The surface that the nanobody covered on its target, a lipocalin family protein from Hymenobacter, was built from β-strands and adjoining loops. It offered leucine, isoleucine, valine and aromatic side chains for packing, mixed with polar and charged groups. Every structure and outcome described here was computed, and none was measured.

Target sequence: MKQLEGTWLNSHEENAGDTLVYRPNTYRFPPARGRTGFAFKEYGRFEQFDIAPTDGLAGRPGTWVIEGNSLNKVRIHLNEGPEPDYDLEVISLKNKILKLRKLPVEKSR

Starting nanobody sequence: QLQLVESGGGLVQAGGSMRLSCAASRNIDDVFMGWHRQAPGKQRELVAVIMPLQTGYADSVKGRFTISRDNTKNTVYLQMNSLKVEDTAVYYCAIQPFEEDDLYWGQGTQVTVSS

Co-folded model of the target and the binder:
């Protein structure tokens, strides 16, 4: 199922505690500078956007896999750069609103 | 109250196919669902999961197993093809409702693959 492929941008106005809120890049966001985001792609490919994508600008490529035995966590590895792997814990997805947490690998267990 | 009932296990020859079913006693629209297995002497391991972002599979089963769901029947399936002796295990259905940390497990169904 390809239910949620696409680019998701952080709706930081709606973040609560350690819960991050994402909406599709087609959402009419209020003006903001530097929205971060990501895209889940086919065959375990991942892109991280440290700033919302614009004409011709690509994100930082990586991979995603299911974390361990979890039903709601994926592990992200960026192909290049000094950053360690991290986990995304999916809390819910309803009405095109994605709620998740970003966890360091040691705390994802 | 929440009940998960697995069915479809049994004995099959290597190279064969088998389909497992898991019927839930609740609506499954707002849950994560998956299959785990436990072989004798080993820890329970994830086999397949349906997540909002995409389905996922353990490396050992990619290309051979397919997870699917029928929300009108509150049922998840595991189609297992090209079975190997190492796939022998008790297979467990699991649910994790959104916003919860706990998994709820079925009773398990034995799959035995003979050479």
């Amino acid at each position: 199922m390809k239910q949620l492929e696409g680019t998701w941008l952080n709706s930081h106005e709606e973040n609560a505690g350690d819960t991050l809120v994402y909406r599709p890049n087609t959402y009419r966001f209020p003006p903001a500078r530097g929205r971060t985001g990501f895209a889940f792609k086919e065959y375990g490919r991942f892109e991280q956007f440290d700033i919302a994508p614009t004409d011709g600008l690509a994100g930082r490529p990586g991979t995603w896999v299911i974390e361990g035995n979890s039903l709601n966590k994926v592990r992200i590895h960026l192909n290049e750069g000094p950053e360690p792997d991290y986990d995304l814990e999916v809390i819910s997805l309803k009405n095109k609103i994605l709620k998740l947490r970003k966890l360091p690998v040691e705390k994802s267990r | 109250q929440l009940q998960l009932v697995e069915s479809g296990g049994g004995l099959v020859q290597a190279g064969g196919s088998m389909r497992l079913s898991c019927a839930a006693s609740r609506n499954i629209d707002d849950v994560f669902m998956g299959w785990h297995r436990q072989a004798p002497g080993k820890q329970r391991e994830l086999v397949a999961v349906i997540m909002p972002l995409q389905t996922g599979y353990a490396d050992s089963v990619k290309g051979r197993f397919t997870i699917s769901r029928d929300n009108t029947k509150n049922t998840v399936y595991l189609q297992m093809n090209s079975l190997k002796v190492e796939d022998t295990a008790v297979y467990y259905c699991a649910i994790q409702p959104f916003e919860e940390d706990d998994l709820y497990w079925g009773q398990g169904t034995q799959v035995t693959v003979s050479s």

Residues are numbered sequentially along each chain, not by an antibody scheme. In the starting model, the binder's CDR2 lay against hydrophobic target residues including W64, I66 and V74, while CDR3 ran along the target's I91 to K94, with binder E99 making a backbone-to-backbone hydrogen bond to I91. Residues from all three CDRs and the framework gathered around target L71. Each step altered the template, meaning the best design so far, and only substitutions that improved on it were carried forward.

The first step was M51T, in CDR2, where the methionine lay against target I66, L71, N72, K73 and V74. Predicted binding was greatly reduced, and the variant could not be placed on the target with confidence. Threonine is short and β-branched, and probably could not span the surface reached by the long, flexible methionine.

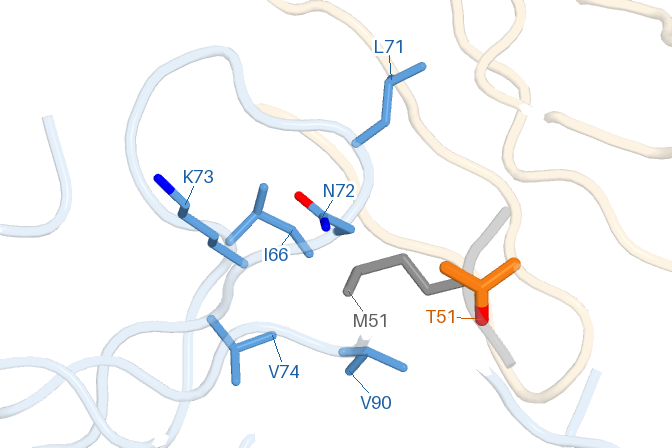
M51T is overlaid on the template's pose near target I66, L71 and V74, with the old side chain in gray, the new one in orange and target residues in blue. In every panel, a dashed line is a polar contact in that particular model; the discussion ignores those that don't recur across predictions.

F32E+G34N changed CDR1, where F32 packed against target L71, N72 and V90 and G34 only grazed L71. The pair scored below the template and gave no reliable model of the complex. A carboxylate would be a poor partner for leucine and valine, and asparagine needs more room than glycine, but the two effects could not be separated.

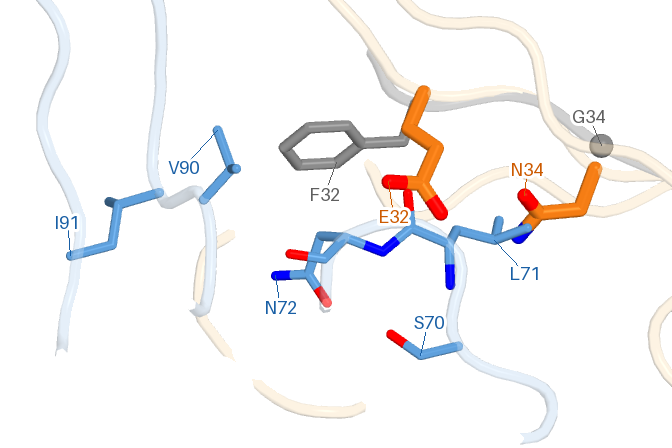
F32E+G34N is overlaid on the template's pose beside target L71, N72 and V90.

In CDR3, F98R+D101N replaced a phenylalanine that rested on target S92, L93 and K94 and an aspartate that sat near the like charge of target E89. The calculation strongly disfavored the variant and left its position uncertain. Any relief from neutralizing the aspartate may have been outweighed by losing the ring and bringing a positive charge near K94.

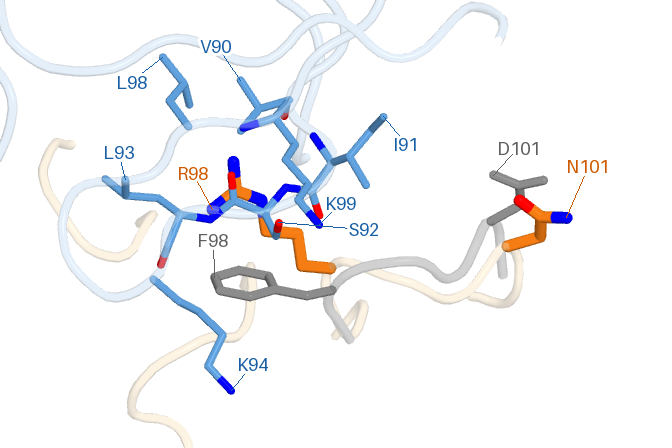
F98R+D101N is superimposed on the template's pose near target S92, L93, K94 and K99.

The next step, L53V+G56Y, altered CDR2. L53 contacted target L4, F40 and L98, whereas G56 made only marginal contact with target I66. The pair was predicted to be beneficial, and the variant became the template. V53 kept F40 and L98, and Y56 lay across target W64, V65 and I66. Nearby, binder M51 gained target W64 and V90 but lost L71, and some framework packing on target N69 and L71 disappeared. An aromatic ring covering hydrophobic surface that glycine had left open is a plausible source of the gain, although neither substitution was tried alone.

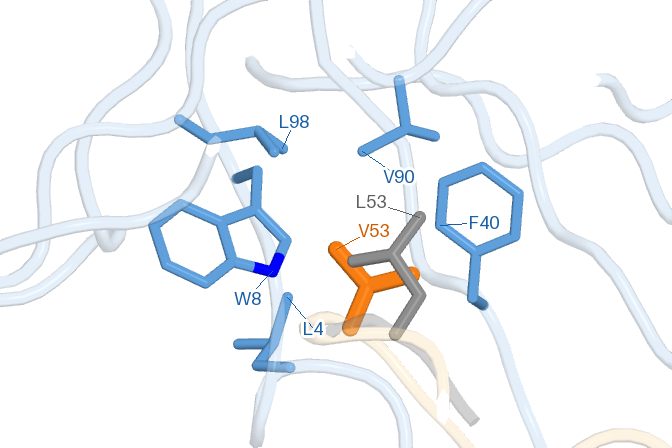
L53V is shown with target L4, W8, F40, V90 and L98.

F98S removed the CDR3 ring, which in the new template rested on target S92. By the model, this variant was less likely to bind. The nanobody adopted a different pose, in which S98 merely brushed target R45, suggesting that the phenylalanine had helped to hold CDR3 against its strand.

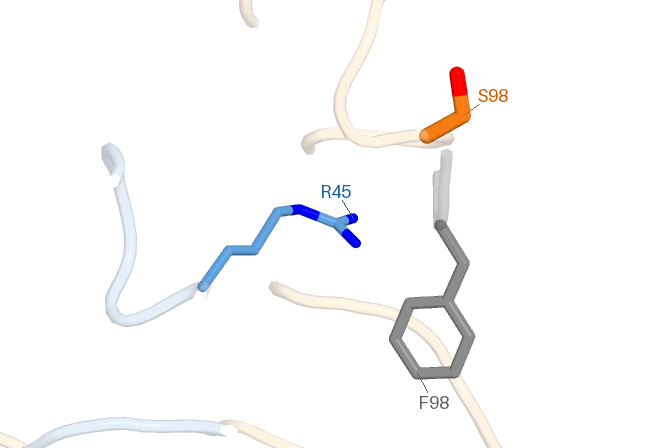
F98S is shown near target R45, with the previous binder superimposed on the new pose.

M51K+F98L exchanged the methionine, now touching target W64, I66, N72, V74 and V90, together with the phenylalanine on target S92. The variant scored far below the template, and no dependable pose emerged. Lysine has roughly the reach of methionine, but its charge would be costly to bury among these mostly nonpolar residues. The leucine may also have contributed.

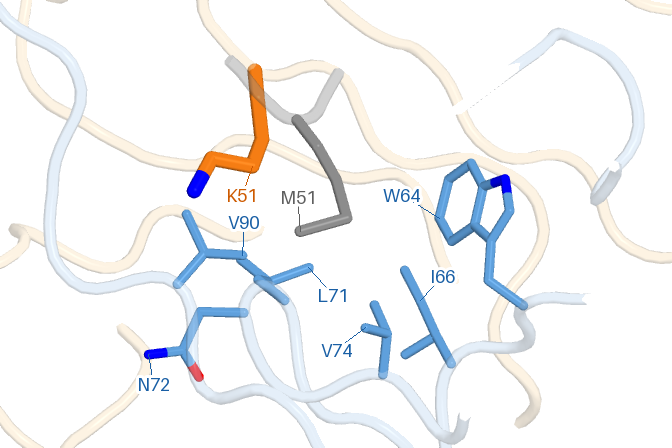
M51K is overlaid on the template's pose among target W64, I66, V74 and V90.

F32Y+I95M added a hydroxyl to the CDR1 ring that contacted target L71, N72 and V90, and replaced a CDR3 isoleucine that scarcely reached L71. The combination was predicted to be strongly deleterious. There was no trustworthy complex to inspect, so crowding around L71 by either residue remained only a possible explanation.

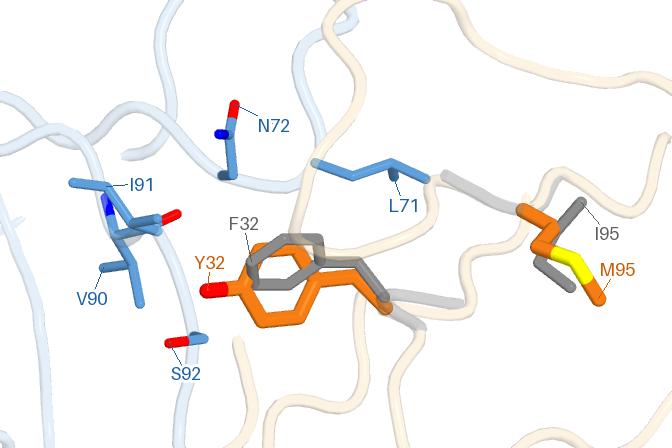
F32Y+I95M is superimposed on the template's pose near target L71, N72 and V90.

F98Y added the same hydroxyl to the CDR3 ring lying on target S92. Predicted binding was sharply reduced. Y98 still packed against S92 and also reached target K94, while contacts elsewhere were rearranged: binder P52 gained target V90, for example, and binder Y56 lost target V65. These contacts did not explain so large a decline.

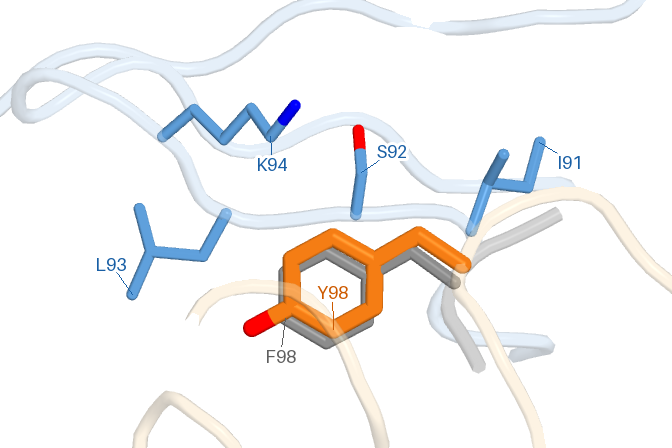
F98Y is shown against target I91, S92, L93 and K94.

L103I exchanged a CDR3 leucine in contact with target L71 for its isomer. The variant scored above the template and replaced it. I103 still packed against L71, and binder A94 now did so too, while binder M51 lost target V90. Moving the branch point of the side chain may have let the binder fit more closely around L71 without changing the nonpolar character of the contact.

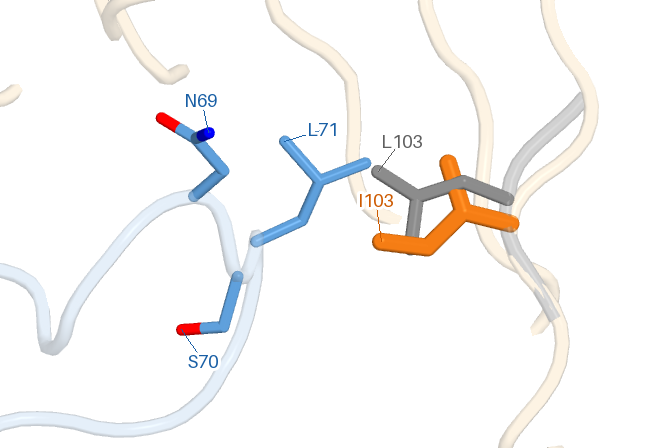
L103I is shown beside target N69, S70 and L71.

Q54G removed the side chain of a CDR2 glutamine that hydrogen-bonded to the backbone of target F40 and lay against F40, K41, E42 and W64. Predicted binding was essentially unchanged, so the template kept its glutamine. G54 retained only a glancing contact with W64, and binder K62 lost target Y43. The glutamine apparently contributed little on balance, perhaps because its hydrogen bond merely replaced one to water.

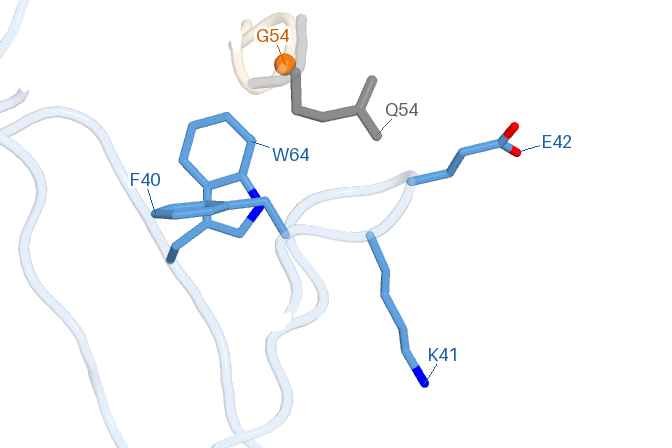
Q54G is shown with target F40, K41, E42 and W64.

G34V+F98W enlarged both the CDR1 glycine at the edge of target L71 and the CDR3 phenylalanine, which in this template touched target S92 and K94. The model judged the variant much less likely to bind and could not place it reliably. Either the valine or the bulky indole might have lacked room.

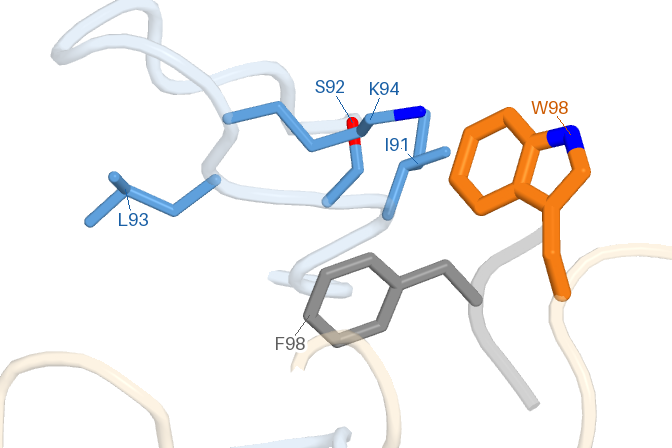
F98W is overlaid on the template's pose along target I91 to K94.

At the same positions, G34F+F98N put a ring in place of the glycine near target L71 and a small amide in place of the ring on target S92 and K94. This pair was heavily disfavored by the calculation, again without a convincing pose. A clash at position 34, lost packing at position 98, or both could have been responsible.

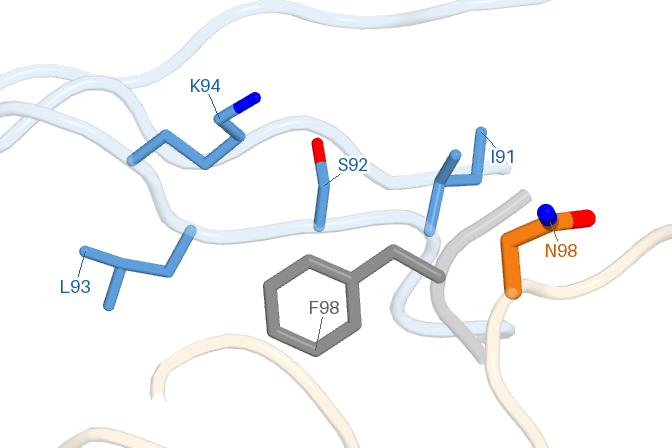
F98N is superimposed on the template's pose beside target I91, S92, L93 and K94.

M51T was then applied to the current template, where the methionine contacted target W64, I66, N72 and V74. It scored far below that template and yielded no well-defined complex. The substitutions adopted since the first step had apparently not lessened the need for a long nonpolar side chain here.

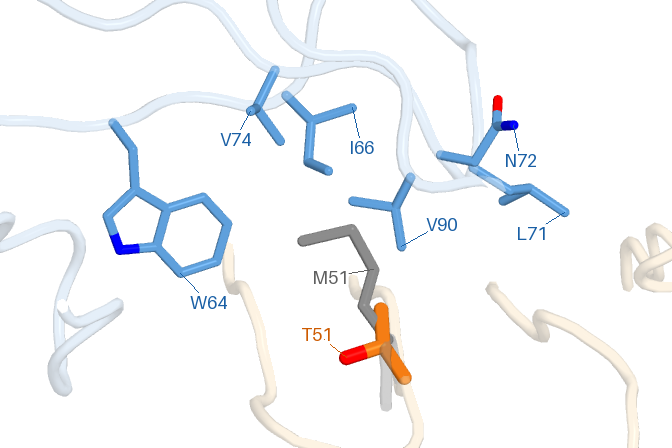
M51T is overlaid on the template's pose near target W64, I66, N72 and V74.

D30Y replaced a CDR1 aspartate that lay against target K94 and formed a salt bridge with it. The substitution was predicted to be highly deleterious, and the binder's placement became uncertain. Tyrosine cannot supply the negative charge, so loss of the ion pair was a likely cause, although the added bulk may also have mattered.

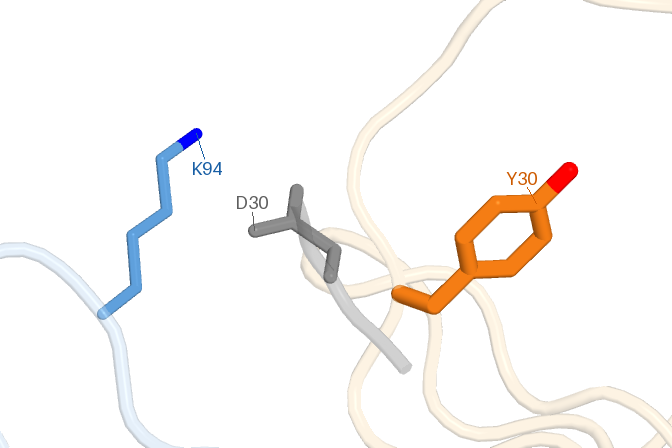
D30Y is shown with target K94.

V49Y put a large aromatic residue in CDR2, where valine had touched target L71. Predicted binding was greatly reduced, with no credible pose. Because several binder residues already surrounded L71, there was probably too little space for a tyrosine.

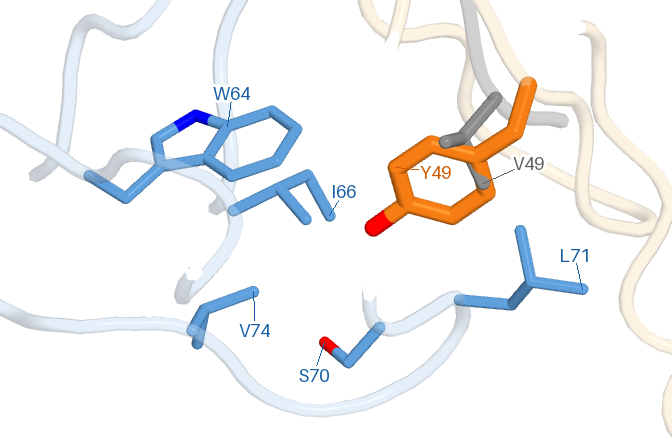
V49Y is superimposed on the template's pose near target W64, I66 and L71.

P52F put a large aromatic residue farther along CDR2, where proline had touched target L93. The calculation favored this substitution, and it was kept. The pose shifted, and F52 retained L93 while reaching target V90 and the N-terminal K2, Q3 and L4. Target K2 also gained a hydrogen bond with the backbone of binder D29 and a salt bridge with binder D30. In the framework, L46 gained target G68, while H36 and R44 lost their hydrogen bonds to target N69. The ring seemed to bridge the target's strand and N-terminus, with the new contacts more than repaying those given up.

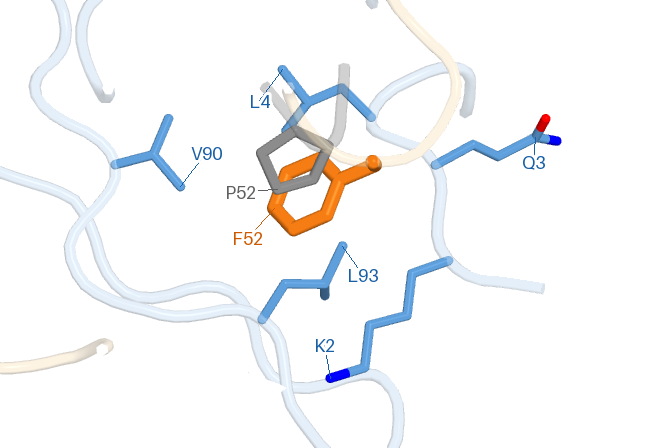
P52F is shown with target K2, Q3, L4, V90 and L93, with the previous binder superimposed on the new pose.

The best design of the series therefore carried P52F+L53V+G56Y+L103I. It scored far above the starting nanobody, and its interface was predicted with confidence.

Final nanobody sequence: QLQLVESGGGLVQAGGSMRLSCAASRNIDDVFMGWHRQAPGKQRELVAVIMFVQTYYADSVKGRFTISRDNTKNTVYLQMNSLKVEDTAVYYCAIQPFEEDDIYWGQGTQVTVSS

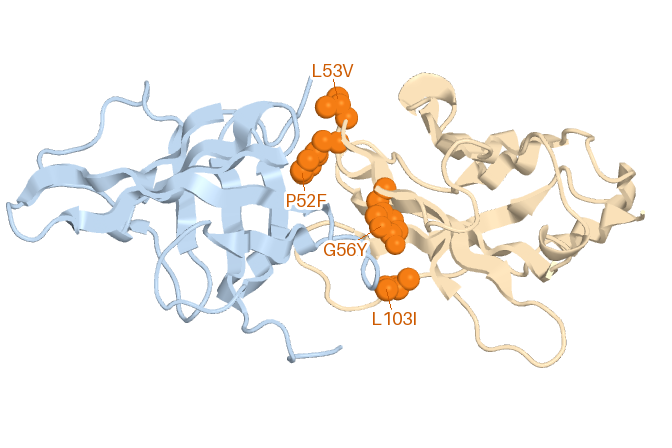
The whole final complex is shown with the target in pale blue, the binder in pale orange and the side chains of P52F+L53V+G56Y+L103I as orange spheres.

Taken together, the predictions favored a binder that covered this target's hydrophobic surface with nonpolar side chains of the appropriate size. In CDR2, that meant a long methionine at position 51 against target I66 and V74, and a phenylalanine at 52 between target L4, V90 and L93. Tyrosine at 56, over target I66, was favored in combination with valine at 53, whereas the glutamine at 54 was dispensable when tested. Around target L71, the preferred residues were a compact valine at 49 and an isoleucine at 103. Binder F32 and G34 also seemed worth keeping, though they were only ever changed in pairs of substitutions.

Along the target's I91 to K94 strand, the predictions favored phenylalanine at binder position 98, where even tyrosine was a poor replacement, and an aspartate at 30 within reach of target K94 and K2. The backbone hydrogen bond from binder E99 to target I91 was present in both the starting and final models. The changes to avoid, by the model, were shortening residue 51 to threonine or, less certainly, giving it a charge, placing a bulky ring at 49, trading the acid at 30 for an aromatic residue, and replacing the phenylalanine at 98.